Interviewer: What surface does the binder cover?

Designer: A face of beta strands, with adjoining loops, on an F5/8 type C domain-containing protein from a Pseudomonadota bacterium. The binder is a helical minibinder of 66 residues. All structures and outcomes here are predictions, with no measurements behind them.

Interviewer: The target sequence is: MTWKYGEANESVGTLGATWTSGDFRVLGRAGVLLQFVVAANADAVGTIKVQGSNDGTTWDDIEMVLPDGTTSTTYAVASGVNSSFSALVGWYSRIRVVYTRTSGGAAATLSVVACRSRE

The starting binder is: SEPEDLLGELARLLKKAGKEAIKDFLIDMNKLFAKYPGKVEEKSFKKEFKKILKKHIKKAKKKLSQ

Co-folded model of the target and the binder:
Amino acid sequence: MTWKYGEANESVGTLGATWTSGDFRVLGRAGVLLQFVVAANADAVGTIKVQGSNDGTTWDDIEMVLPDGTTSTTYAVASGVNSSFSALVGWYSRIRVVYTRTSGGAAATLSVVACRSRE
Amino acid sequence: SEPEDLLGELARLLKKAGKEAIKDFLIDMNKLFAKYPGKVEEKSFKKEFKKILKKHIKKAKKKLSQ
């Protein structure tokens, strides 16, 4: 899976399985601001991480600002809770999203929007 | 101003300014995202986004000049 700056919402996956997204390539000098949206969450329980790499092999966990305003490298998806949160990831050439499923989530979705300041 | 990438400028400043400045920026962005869920192409979103970017550029420059 690949995202580009300025593209509309893309579904990253459902929360009914554990997965790692494809690489998102950061182009140019611009910072990358990501919005994450958990929607249609009837019963998903699991965790979301965002990771960055400059070599495609070593992946660092990236701190997110969670819906409650705190920072963490892991967002805990709770059953029945839809949410939105964000991360600034522009120091890496590659980004990926990791979902680890505990239970449920077949109908729940995670979407990512990459934001740009010009357009 | 043209064709300046405000987000790129802010990201460079925030890296130098540190984690608390990054957190403050993202708190403002979370509030904006709540008003426009997934709607980053909306004219109103873009206007507010630019304001937040300029606010935090000014704050970061002030902090780094201390």

Each candidate is built from and compared with the reference, the best design so far. In which direction do the binder swaps L26->F and L53->S push binding?

Designer: Downward, in the prediction. Binder L26, in helix 2, rests against target V65, A87 and L88, while L53 in helix 3 only grazes target S117. The candidate has no reliable pose. Phenylalanine may be too bulky, but either swap could be responsible.

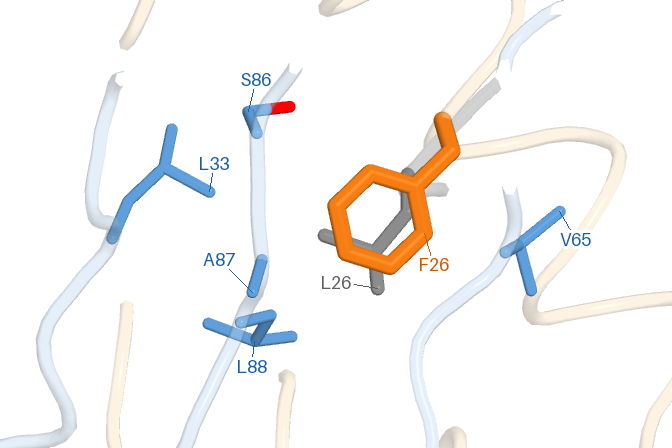
L26->F near target V65, A87 and L88, with the old side chain gray, the new one orange and target residues blue. In every panel, a dashed line is a polar contact in that particular model; the text follows the consensus of the predictions, so the two can differ.

Interviewer: Can F25->I with L26->P be regarded as beneficial?

Designer: No, the pair is predicted to be detrimental. Binder F25 normally meets target L33, so both swaps alter hydrophobic contacts, and proline probably distorts helix 2. No clear placement emerges.

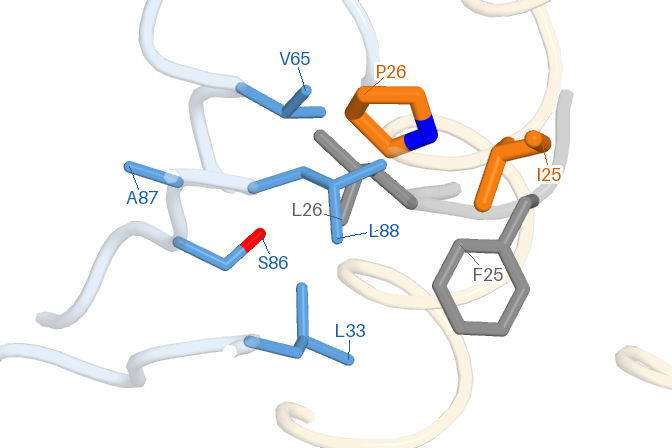
L26->P and F25->I beside target L33, V65 and L88.

Interviewer: Does L26->A alone leave affinity intact?

Designer: No, predicted affinity drops, and the pose is uncertain. Alanine suits a helix, so the likely problem is that its methyl group cannot fill the space by target V65 and L88.

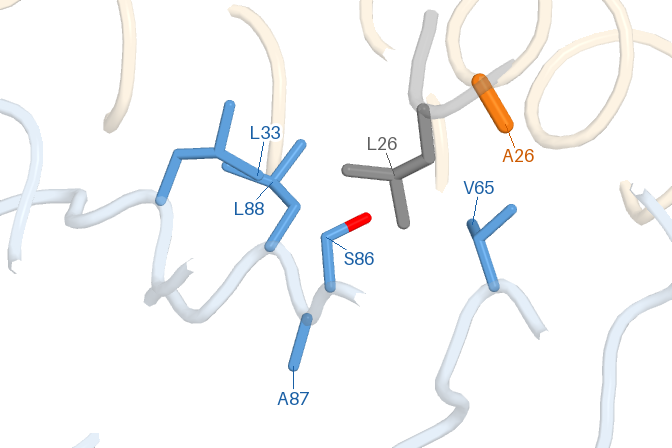
L26->A facing target V65, A87 and L88.

Interviewer: Which way do K19->H and L26->M move binding?

Designer: Downward, as modelled, with no dependable pose. Binder K19 in helix 2 forms a salt bridge with target E63, which mostly neutral histidine would struggle to keep. Methionine is hydrophobic but more flexible than leucine. Either could contribute.

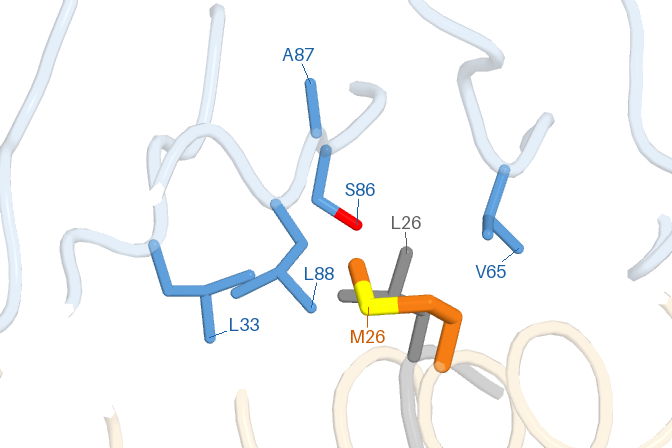
L26->M among target L33, V65 and L88.

Interviewer: Do L7->R and F49->E help engage the target?

Designer: No, they are expected to hinder it. Binder L7 in helix 1 touches target G31 and L33, and F49 in helix 3 touches target L33, C115 and R116. The new contacts are unresolved, but burying charges around a leucine is probably costly.

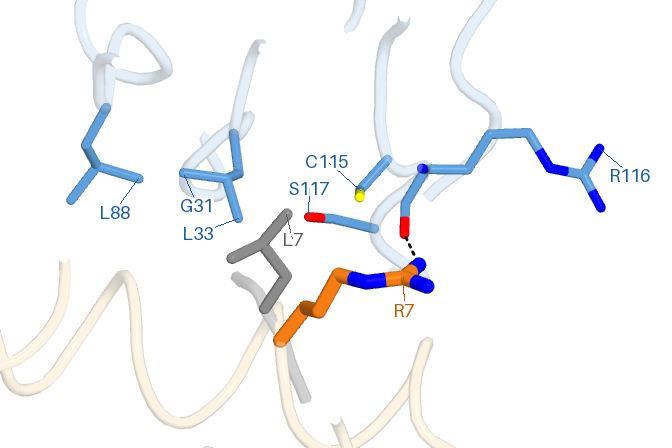
L7->R near target G31, L33 and S117.

Interviewer: Does affinity survive G8->H with M29->L?

Designer: No, computed affinity falls sharply. Binder G8 in helix 1 skims target R29, A30 and G31, and M29 in helix 2 leans on target L33. Histidine may lack room, or branched leucine may fit poorly. Without a trustworthy pose, both remain guesses.

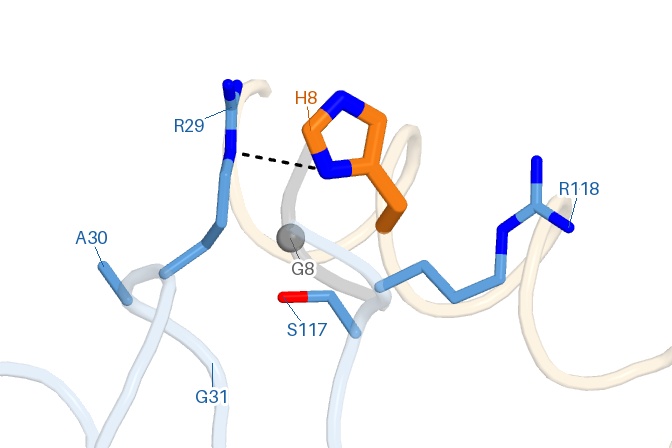
G8->H beside target R29, A30 and G31.

Interviewer: Where do N30->P and K46->M take binding?

Designer: Lower, by prediction, with no settled placement. Binder N30 in helix 2 hydrogen-bonds to the backbone of target V65, L66 and S86, and to the S86 side chain. Proline lacks that amide and strains helices. Binder K46 in helix 3 has no consistent target partner, so I suspect the proline, though it is not isolated.

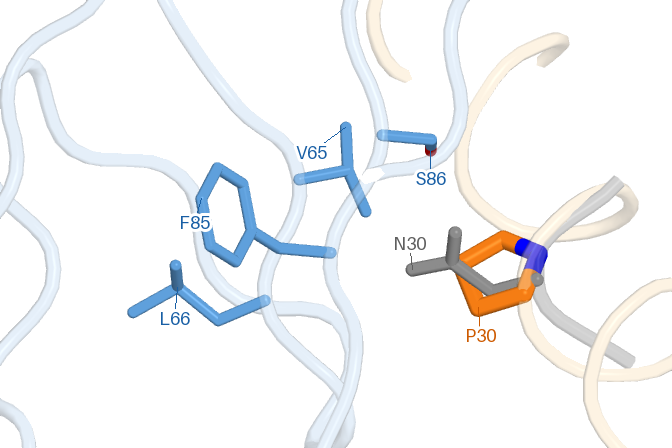
N30->P near target V65, L66 and S86.

Interviewer: Is F33->H beneficial?

Designer: No, it is modelled as detrimental. Binder F33 in helix 2 lies across target L33, Q35, S86 and C115. The candidate cannot be placed reliably, but a smaller, more polar ring presumably covers that patch less well.

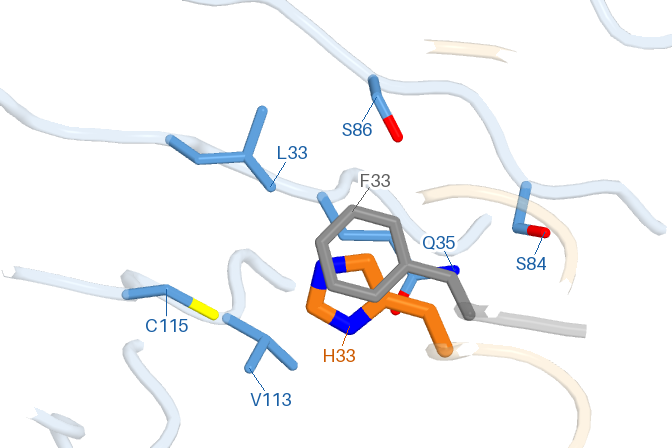
F33->H among target L33, Q35, S86 and C115.

Interviewer: Do G8->I and K23->W preserve affinity?

Designer: No, predicted affinity declines, and the docking is unclear. Binder K23 in helix 2 lies against target T71, and binder G8 sits close to the target. Both swaps add bulk, so crowding at either site is plausible.

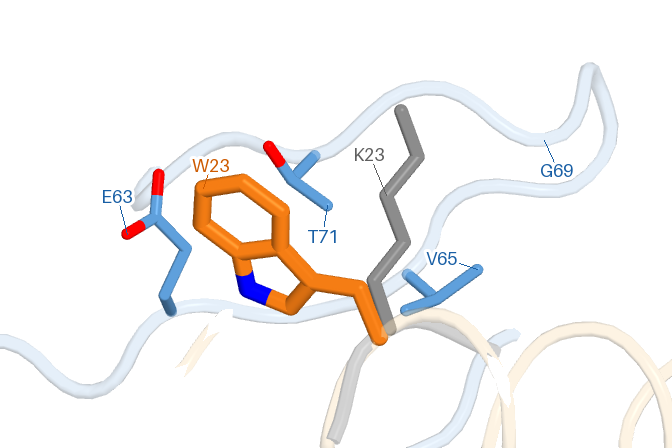
K23->W near target E63, G69 and T71.

Interviewer: In which direction do K15->R and G38->L push binding?

Designer: Upward, in the prediction, and this becomes the reference. Binder R15 in helix 1 rests on target W91, as lysine did. Loop residue 38 keeps its backbone hydrogen bond to target Q35 and now reaches target V37, S111 and V113. That added packing is the likelier cause, although the swaps come together. Elsewhere, binder N30 gains target F85, while binder I22 and F49 lose target W91 and R116, respectively.

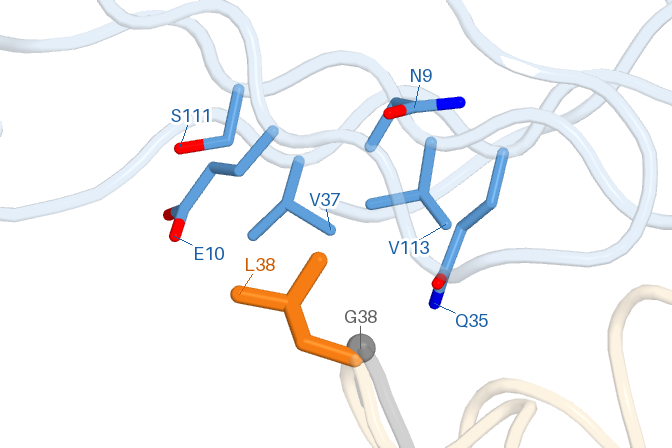
G38->L beside target Q35, V37, S111 and V113.

Interviewer: Can D5->L be considered helpful?

Designer: Yes, it is predicted to help, and it joins the reference. Binder position 5, in helix 1, trades a hydrogen bond to target S117 for packing against target R118. Binder E4 gains packing and a backbone hydrogen bond with that arginine, and binder L7 reaches target C115. These gains apparently outweigh losing the backbone bonds from binder L6 and L7 to target S117, and binder F33's contact with target C115.

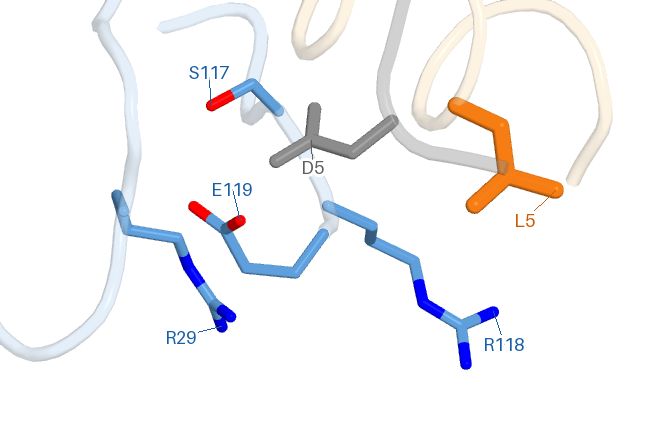
D5->L near target S117, R118 and E119.

Interviewer: Do L5->I and L26->F leave affinity intact?

Designer: No, modelled affinity drops steeply, and no convincing pose remains. Isoleucine might disturb the contact with target R118. Phenylalanine at binder position 26 again accompanies a loss, suggesting crowding, though again it has company.

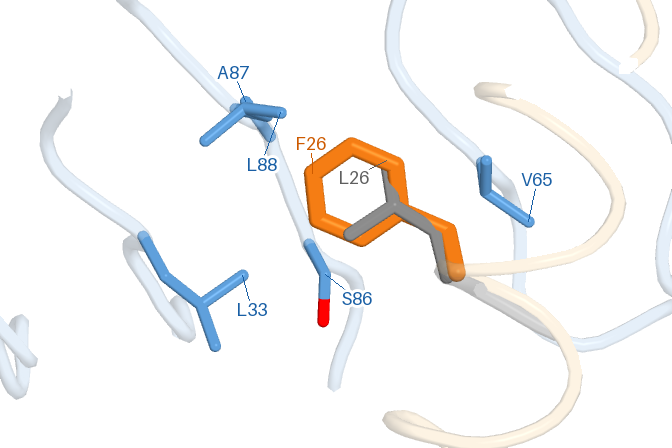
L26->F facing target V65, S86, A87 and L88.

Interviewer: Which way does L26->I send binding?

Designer: Far downward, as computed. Isoleucine still touches target V65, S86 and L88 but misses A87. Binder N30 loses its hydrogen bond to target L66, and binder L38 leaves target S111. Branching nearer the backbone may shift the helix, though these modest changes hardly explain so large a fall.

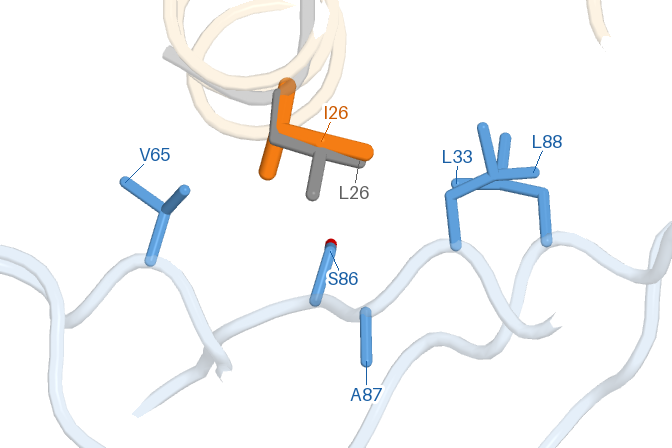
L26->I among target V65, S86, A87 and L88.

Interviewer: Are L5->Y and L7->F beneficial together?

Designer: No, they are predicted to be detrimental. Binder Y5 keeps target R118 and adds E119. Binder F7 keeps target L33, C115 and S117 and adds G31, V32, L88 and R116. Binder E4 even gains a salt bridge to target R118. The contacts do not explain the loss: touching more need not mean fitting better.

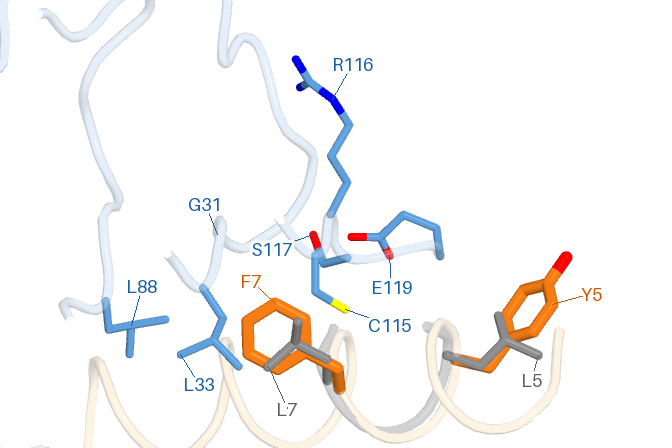
L7->F and L5->Y near target L33, C115, S117 and E119.

Interviewer: Does affinity hold with L26->A and L38->G?

Designer: No, expected affinity falls a long way, leaving no credible pose. Alanine shortens the side chain facing target V65 and L88, and glycine removes the one on target V37 and S111. Packing probably suffers at both sites.

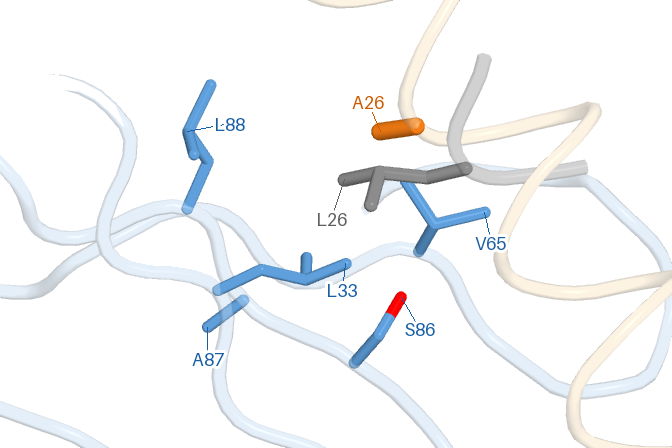
L26->A beside target V65, S86 and L88.

Interviewer: In which direction do L5->E and K46->M push binding?

Designer: Upward, as modelled, making this the reference. Binder E5 stays against target R118 and adds a salt bridge to it, while binder M46 finds target W3. Binder I27 gains target G69, and binder F33 and F45 gain target Y5. Binder R12 loses a salt bridge to target E119, and binder L38 loses target S111. Charge pairing and methionine against an aromatic ring both make sense, so neither gets sole credit.

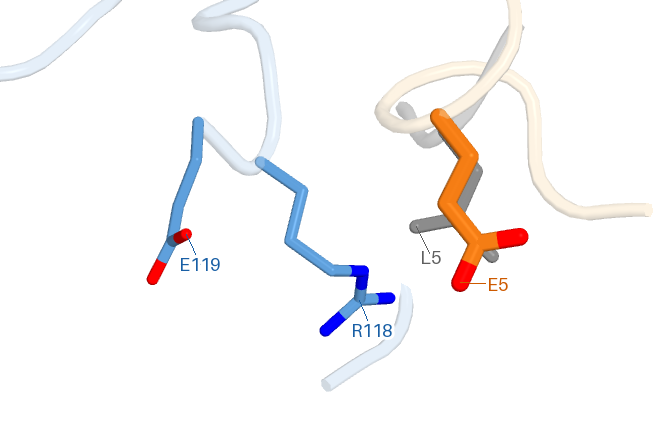
L5->E beside target R118 and E119.

Interviewer: Does L26->S benefit engagement?

Designer: No, it is predicted to be strongly detrimental. The pose is undetermined, but small, polar serine seems a poor substitute for leucine against target V65, S86, A87 and L88.

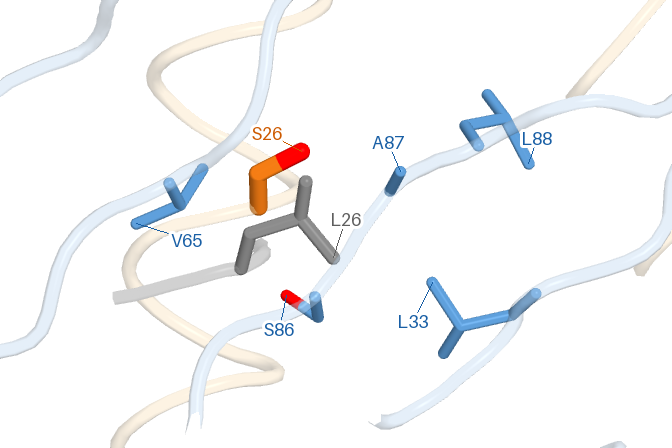
L26->S near target V65, S86, A87 and L88.

Interviewer: Which design comes out best overall?

Designer: The one carrying D5->E, by way of leucine, plus K15->R, G38->L and K46->M. It is predicted to bind far better than the start, with a confidently modelled interface.

Its sequence is: SEPEELLGELARLLRKAGKEAIKDFLIDMNKLFAKYPLKVEEKSFMKEFKKILKKHIKKAKKKLSQ

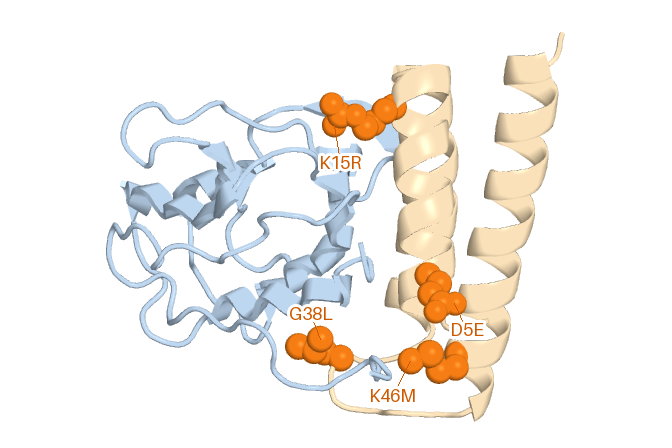
The final complex, with the target pale blue, the binder pale orange and side chains that differ from the start as orange spheres.

Interviewer: What does this target want from a binder?

Designer: The predictions favor leucine at binder position 26, against target V65, A87 and L88. Shape seems to matter, since alanine, serine and even isoleucine each do worse alone. They also favor phenylalanine over histidine at binder position 33.

Mostly on the evidence of paired swaps, they favor hydrophobic binder residues at 7, 25, 29 and 49 around target L33, and asparagine at 30 to bond with the target backbone. Toward the edges, they favor binder L38 on target V37 and V113, binder M46 on target W3, binder R15 on target W91, and salt bridges from binder E5 and K19 to target R118 and E63, respectively.

They argue against proline in helix 2, charges on the hydrophobic patch, bulk at binder position 8, and aromatic rings at binder positions 5 and 7 together, even though those touch more of the target.